A binder for this site on the EthD domain-containing protein from Mycena faces two kinds of chemistry. A helical stretch mixes acidic side chains with greasy ones, while the neighbouring strands present aliphatic and aromatic groups. The problem is to cover the nonpolar surface without leaving nearby polar groups stripped of water and short of partners.

Target sequence: MPQKSIKRNQHFNHDTTSKMTIRLIALMHRLPHVSFEEFDRHWGEIHGPLINSLPAVKSGLVKYKQFHISPETNAVLAARGLTIMPYDGIVEWEAEKLEDILELFASEEITQKILPDEKNFFERGSVQVITGDWKF

Starting nanobody: QWQLVESGGGLVQAGGSLRLSCTASGFAIRYYIMGWYRQTAGNEREWVAFIRYLGRKTYADSVKGRFTISRDNAKNTVYLQMNSLKPEDTAVYYCATSFVLFFVALEYWGQGTPVTVSS

A model of the two together, with the target as the first chain:
Amino acid sequence: MPQKSIKRNQHFNHDTTSKMTIRLIALMHRLPHVSFEEFDRHWGEIHGPLINSLPAVKSGLVKYKQFHISPETNAVLAARGLTIMPYDGIVEWEAEKLEDILELFASEEITQKILPDEKNFFERGSVQVITGDWKF
Amino acid sequence: QWQLVESGGGLVQAGGSLRLSCTASGFAIRYYIMGWYRQTAGNEREWVAFIRYLGRKTYADSVKGRFTISRDNAKNTVYLQMNSLKPEDTAVYYCATSFVLFFVALEYWGQGTPVTVSS
């Protein structure tokens, strides 16, 4: 019975390009009555673990990363004349295909576990998205 | 601009088979959950089947084992194979899309194709 994937790769240049290639970045605003400190804490300490508990994320089918904003560093740069984007957090979703991400978001687990928690910190209706991938 | 066009409906004897088609234009069905619903006169539309992004299929109990949904993303078409048809399967059948991502939830419907199953 244990005969799995024995072999078969004559043409593929040693599989150096099996990296996931779909990357969806979501740009987040906190709820108006939530401080940045509470948004940042809840998102990282409570919401993040909920996302990581989802089957598709636990299995590695969809990868999830949080980019936590540095208000102090942003203030330094703004004082130097740079325009700072008005987001409170940036989340990255990564998968081999867009359909993997779409399937996750249409899942019952998202509706039952994730959406209720978002109401505690995240202004869901204001989210903006962009897709792409790292070349370097 | 977006269109869903159903075809394949008609009159069939009980025990017979029909294959419904739904061809989309203006958008790519691979990025949508595709489904079939049906409606009899005087009743609300009843869900029949879904096919999700990665090909997982779900069916209403009343059709499970008799109906099969499938999709061909290259032809931008979703199908409903209806076997062992019964008079109670008589209805107008509608193709529909569903898309959910973050706060966006979209739903679009075709115009329907009538199916009559005679005893």

Residues are numbered sequentially along each chain, not by an antibody scheme. All structures and binding effects here are model predictions, and experiments might tell a different story. Each design was compared with its parent, the best design up to that point.

## Design 1: Arg52

Mutating Arg52 to Ser in CDR2 gave a better predicted binder, which became the parent. Arginine had formed a salt bridge with target Glu103 and a hydrogen bond to the backbone of target Ala106. Serine hydrogen-bonded to Glu103 instead, while binder Tyr53 settled against Ala106 and the backbone of binder Leu54 bonded to Glu103. The smaller side chain may have let the loop sit closer.

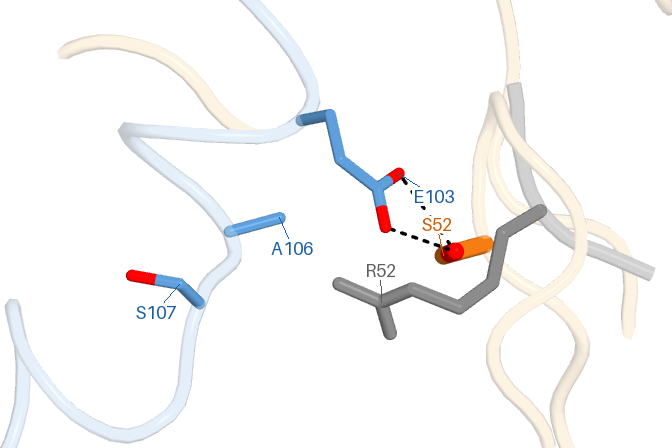
Arg52 to Ser, with the old side chain in gray, the new one in orange, and target Glu103, Ala106 and Ser107 in blue. Throughout, dashed lines are the polar contacts of just the one model drawn; a bond that most other predictions lack is treated as absent in the text.

## Design 2: Val100

Val100 to Ile in CDR3 left predicted affinity essentially unchanged and was not kept. Valine had only grazed target Leu102, Phe105 and Ala106. The slightly larger isoleucine rested against Ala106, apparently too small a gain to matter.

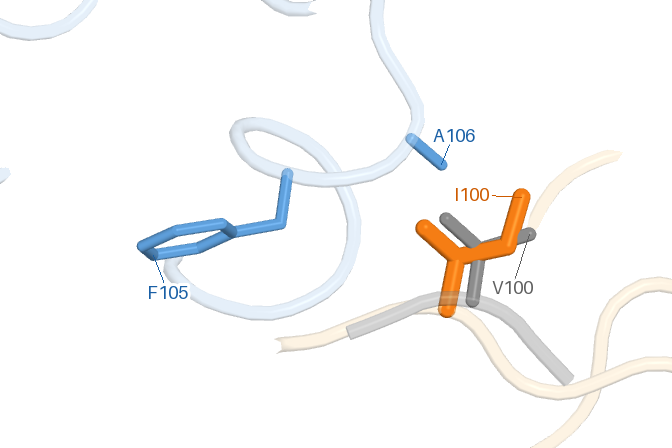
Val100 to Ile beside target Phe105 and Ala106.

## Design 3: Arg30, Leu54 and Arg56

Together, Arg30 to Ile in CDR1 and Leu54 to His and Arg56 to Tyr in CDR2 were expected to reduce affinity sharply. No reliable complex emerged. In the parent, Arg30 and Arg56 had formed salt bridges with target Glu99 and Glu103, respectively, and Leu54 had touched both glutamates. Losing those charge pairs could have hurt, but their effect was not isolated.

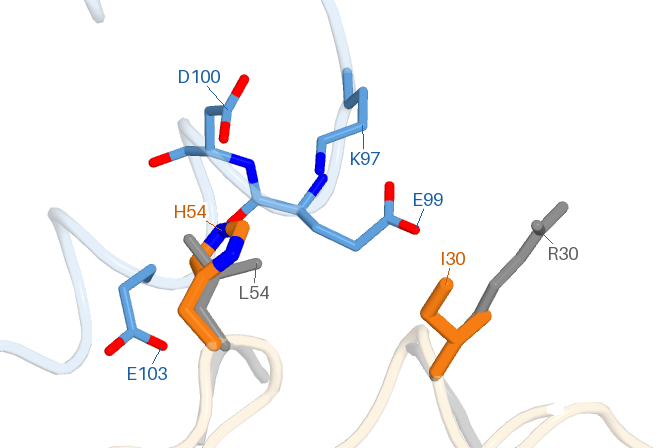
Leu54 to His and Arg30 to Ile, overlaid on the parent's pose near target Glu99, Asp100 and Glu103.

## Design 4: Tyr31, Leu101 and Phe102

Combining Tyr31 to Leu in CDR1 with Leu101 to Ile and Phe102 to Pro in CDR3 made a far poorer predicted binder, with no dependable placement. Tyr31 had lain against target Leu98 and Glu99, and Leu101 against target Leu102 and Phe105. The Phe102 ring had reached target Leu24, Ala26, Phe105, Val127 and Val129. Proline lacks that reach and has no backbone NH, making it one plausible contributor.

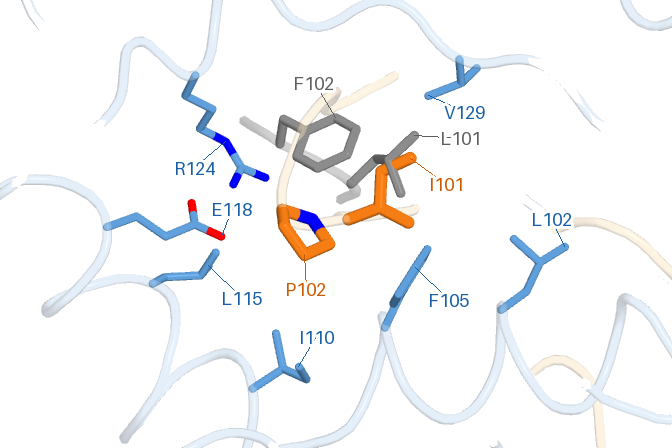
Phe102 to Pro and Leu101 to Ile with target Leu102, Phe105, Arg124 and Val129.

## Design 5: Leu54

On its own, Leu54 to His was expected to reduce affinity greatly. Leucine had leaned on target Glu99 and Glu103, and a rigid, polar ring may fit there less easily, though the new pose was too uncertain to tell. This mutation alone could have accounted for the result of design 3.

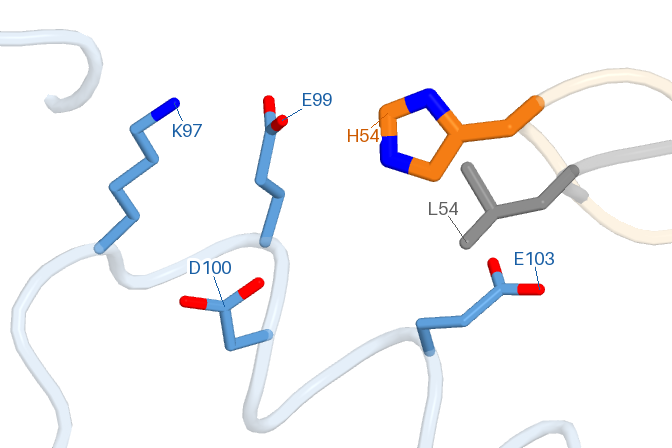
Leu54 to His near target Lys97, Glu99, Asp100 and Glu103.

## Design 6: Leu54 again

With Leu54 to Arg, predicted affinity stayed about level, so leucine remained. Arginine preserved the packing against target Glu99 and Glu103 and the backbone hydrogen bond to Glu103, and added a salt bridge to target Asp100. Surface charge pairs often barely repay the cost of shedding water. Tolerance of this long, flexible residue suggested that histidine's problem was not simply size.

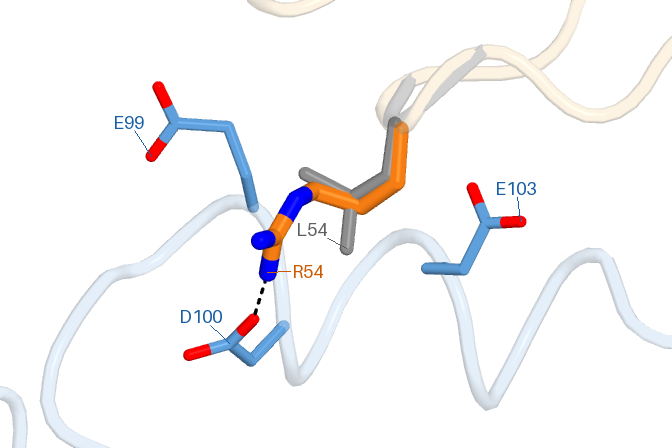
Leu54 to Arg by target Glu99, Asp100 and Glu103, with the parent overlaid on the new pose.

## Design 7: Phe102

Phe102 to Tyr in CDR3 was expected to enhance affinity and was carried forward. As the pose shifted, the ring stayed against target Ala26, Phe105, Val127 and Val129 and traded target Leu24 for Phe122. Tyrosine also hydrogen-bonded to target Trp93 and, through its backbone, to target Arg124. It probably suited this pocket by retaining aromatic packing while offering the indole NH a partner.

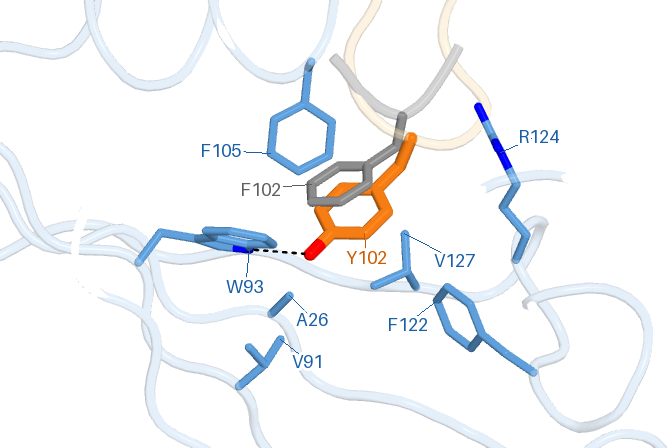
Phe102 to Tyr among target Ala26, Trp93, Phe105, Phe122 and Val127.

## Design 8: Arg30, Ile33 and Leu101

Arg30 to Lys and Ile33 to Val in CDR1, plus Leu101 to Tyr in CDR3, produced a much poorer predicted binder. Its position on the target was unresolved. Previously, Arg30 had paired with target Glu99, Ile33 had brushed target Ala106, and Leu101 had contacted target Leu102 and Phe105. Crowding by tyrosine was one possibility, but the two conservative mutations could not be cleared.

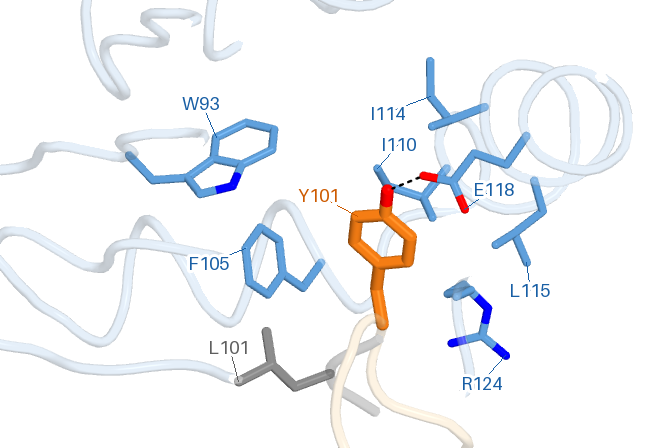
Leu101 to Tyr with target Trp93, Phe105, Glu118 and Arg124.

## Design 9: Tyr31 and Tyr102

Pairing Tyr31 to Val with Tyr102 to Gly was expected to reduce affinity severely, and yielded no trustworthy pose. Tyr31 had covered target Leu98, Glu99 and Leu102, while Tyr102 had occupied the pocket by target Trp93. Removing both rings presumably sacrificed much buried surface, and glycine may also have loosened CDR3.

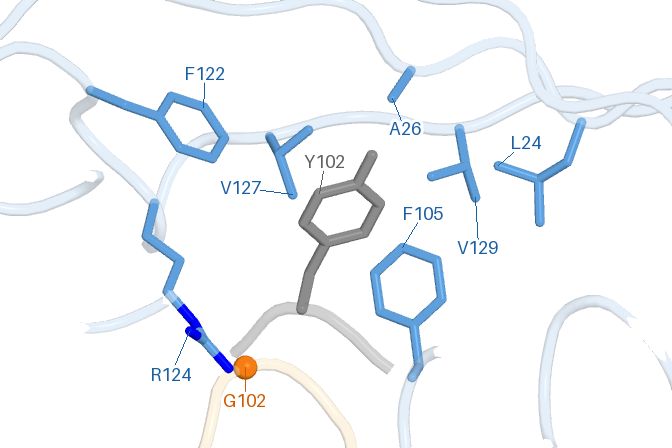
Tyr102 to Gly, overlaid on the parent's pose among target Ala26, Phe105, Phe122 and Val127.

## Design 10: Phe103 and Ala105

The CDR3 mutations Phe103 to Gly and Ala105 to Arg made a better predicted binder, and both were kept. Phenylalanine had lain across target Arg124, Gly125 and Val127, whereas glycine scarcely reached Arg124. Binder position 105 had no persistent contact before or after. The pose moved, but the contacts did not explain the gain.

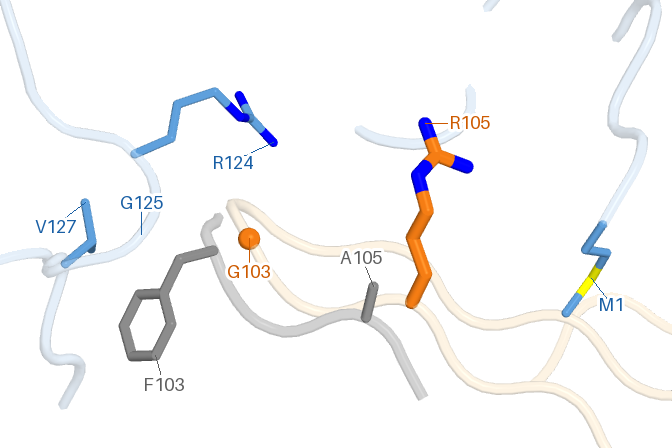
Phe103 to Gly and Ala105 to Arg near target Arg124, Gly125 and Val127.

## Design 11: Tyr53, Ser98 and Val100

Tyr53 to Pro in CDR2, with Ser98 to Lys and Val100 to Ile in CDR3, was expected to enhance affinity, and this design became the parent. Proline retained contact with target Leu102 but gave up tyrosine's contacts with target Glu99 and Glu103. Ile100 pressed against target Phe105, which valine had only skimmed, while binder position 98 still lacked a steady partner.

In the shifted pose, binder Leu101 reached target Leu24, and binder Arg56 and Arg105 hydrogen-bonded to the backbones of target Ala106 and Arg124, respectively. Binder Tyr102 lost its bond to Arg124 and its contact with target Val129. The benefit may have come from this overall reseating, and no single mutation could be credited.

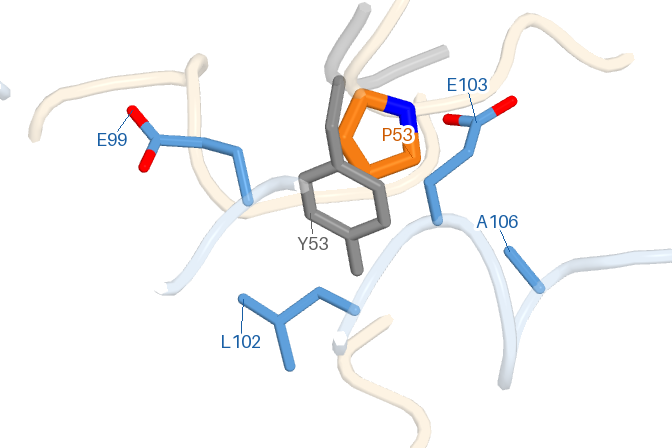
Tyr53 to Pro beside target Glu99, Leu102, Glu103 and Ala106.

## Design 12: Ala28, Gly103 and Leu106

Ala28 to Asp in CDR1, joined by Gly103 to Asn and Leu106 to Arg in CDR3, gave a far poorer predicted binder. Asparagine packed against target Arg124 and Gly125, more than glycine had managed, while the other mutated positions still made no lasting contact. However, binder Pro53 left target Leu102, and binder Arg56 and Arg105 lost their bonds to the target backbone. Those losses may have outweighed the new contacts.

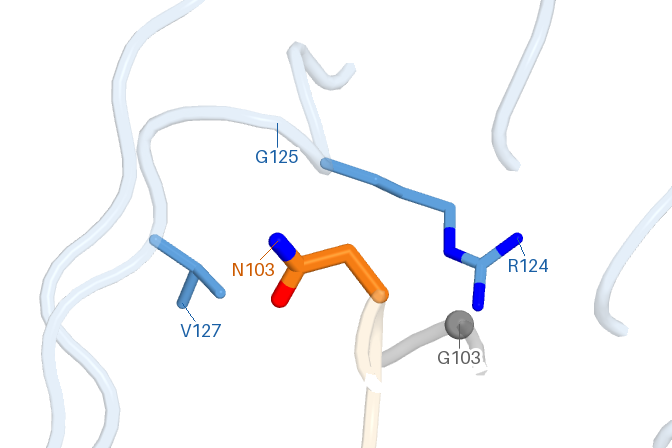
Gly103 to Asn with target Arg124, Gly125 and Val127.

## Design 13: Arg30

Changing Arg30 to Asn in CDR1 was expected to reduce affinity. The shorter, neutral side chain lost the salt bridge to target Glu99 and found no replacement. The pose also shifted, leaving binder Arg105 near the like charge of target Arg124 and no longer bonded to its backbone. The salt bridge may therefore have helped orient the whole nanobody.

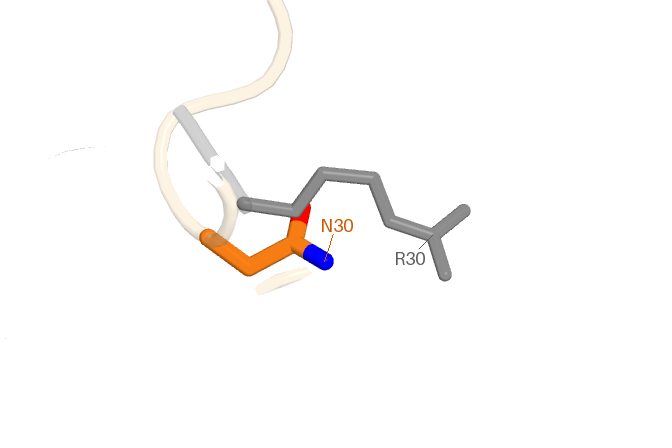
Arg30 to Asn, with the parent overlaid on the new pose.

## Design 14: Leu101

Leu101 to Ile in CDR3 resulted in a much poorer predicted binder. Leucine had spanned target Leu24 and Phe105, but isoleucine touched only Phe105, and binder Arg105 lost its hydrogen bond to target Arg124. Since these side chains are isomers, shape was the likely cause: isoleucine branches closer to the backbone.

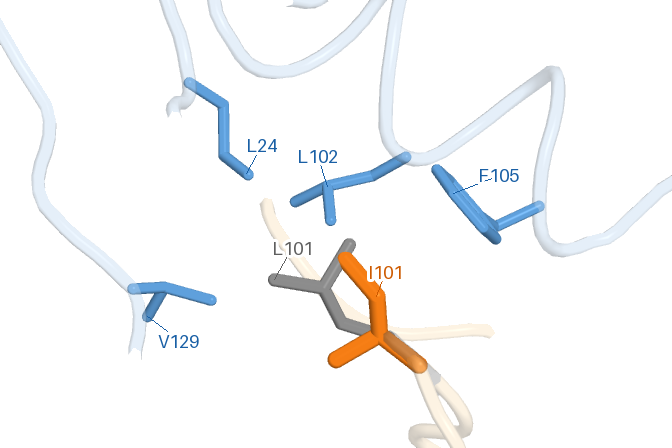
Leu101 to Ile among target Leu24, Leu102, Phe105 and Val129.

## Design 15: Ala28, Ile29 and Leu54

Ala28 to Asp and Ile29 to Val in CDR1, together with Leu54 to Ser in CDR2, were expected to reduce affinity steeply. Neither CDR1 position engaged the target steadily, before or after. Serine kept leucine's contacts with target Glu103 and added a hydrogen bond, so the local contacts did not explain the drop. Elsewhere, binder Arg56 and Arg105 lost their bonds to the target backbone. Design 12 shared both those losses and Asp28, although that mutation was never tested alone.

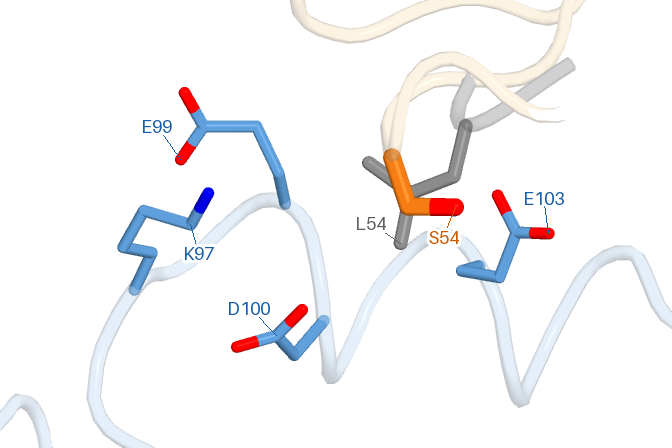
Leu54 to Ser near target Lys97, Glu99, Asp100 and Glu103.

## Design 16: Ala28, Ser52 and Leu101

With a mutation in each CDR, Ala28 to Leu, Ser52 to Tyr and Leu101 to Trp, the nanobody became a far poorer predicted binder and could not be placed convincingly. Ala28 had lacked a stable contact, Ser52 had bonded to target Glu103, and Leu101 had fitted against target Leu24 and Phe105. Large rings at the latter two positions may have obstructed the approach.

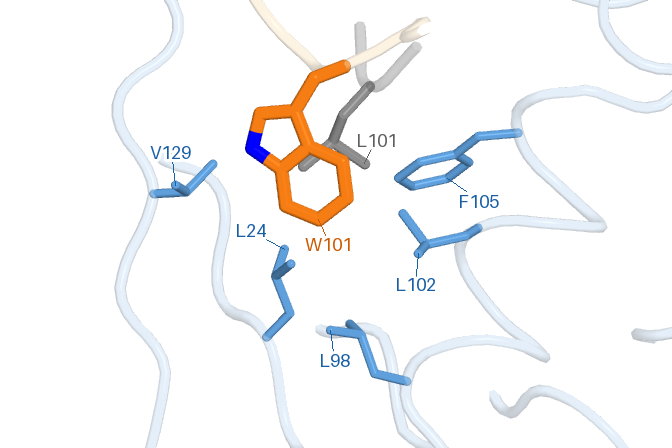
Leu101 to Trp with target Leu24, Leu98, Leu102 and Phe105.

## What this target wants

Design 11 was the best overall and a far better predicted binder than the start. It carried Arg52 to Ser, Tyr53 to Pro, Ser98 to Lys, Val100 to Ile, Phe102 to Tyr, Phe103 to Gly and Ala105 to Arg.

Final sequence: QWQLVESGGGLVQAGGSLRLSCTASGFAIRYYIMGWYRQTAGNEREWVAFISPLGRKTYADSVKGRFTISRDNAKNTVYLQMNSLKPEDTAVYYCATKFILYGVRLEYWGQGTPVTVSS

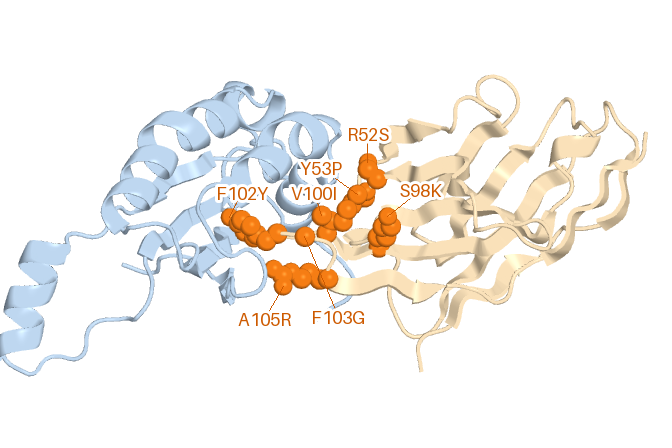
The final complex, with the target in pale blue, the binder in pale orange and side chains that differ from the start as orange spheres.

On the nonpolar surface, the predictions favored a precisely shaped CDR3. Leucine at binder position 101 spanned target Leu24 and Phe105, and tyrosine at 102 combined aromatic packing with a hydrogen bond to target Trp93. Binder Tyr31, Ile33, Pro53, Phe99 and Ile100 covered the greasy side of the helix.

Along the acidic side, they favored arginine at binder position 30 for target Glu99 and a small, polar serine at 52 for target Glu103, which also paired with binder Arg56. Position 54 accepted leucine or arginine. The best design also had Gly103 and Arg105, and losing the latter's bond to the target backbone repeatedly accompanied weaker predicted binding.

The predictions argued against histidine at binder position 54, asparagine at 30 and isoleucine at 101. Less certainly, because the mutations came in groups, they disfavored aspartate at 28, large rings at 52 or 101, and removing the aromatic side chains at 31 and 102.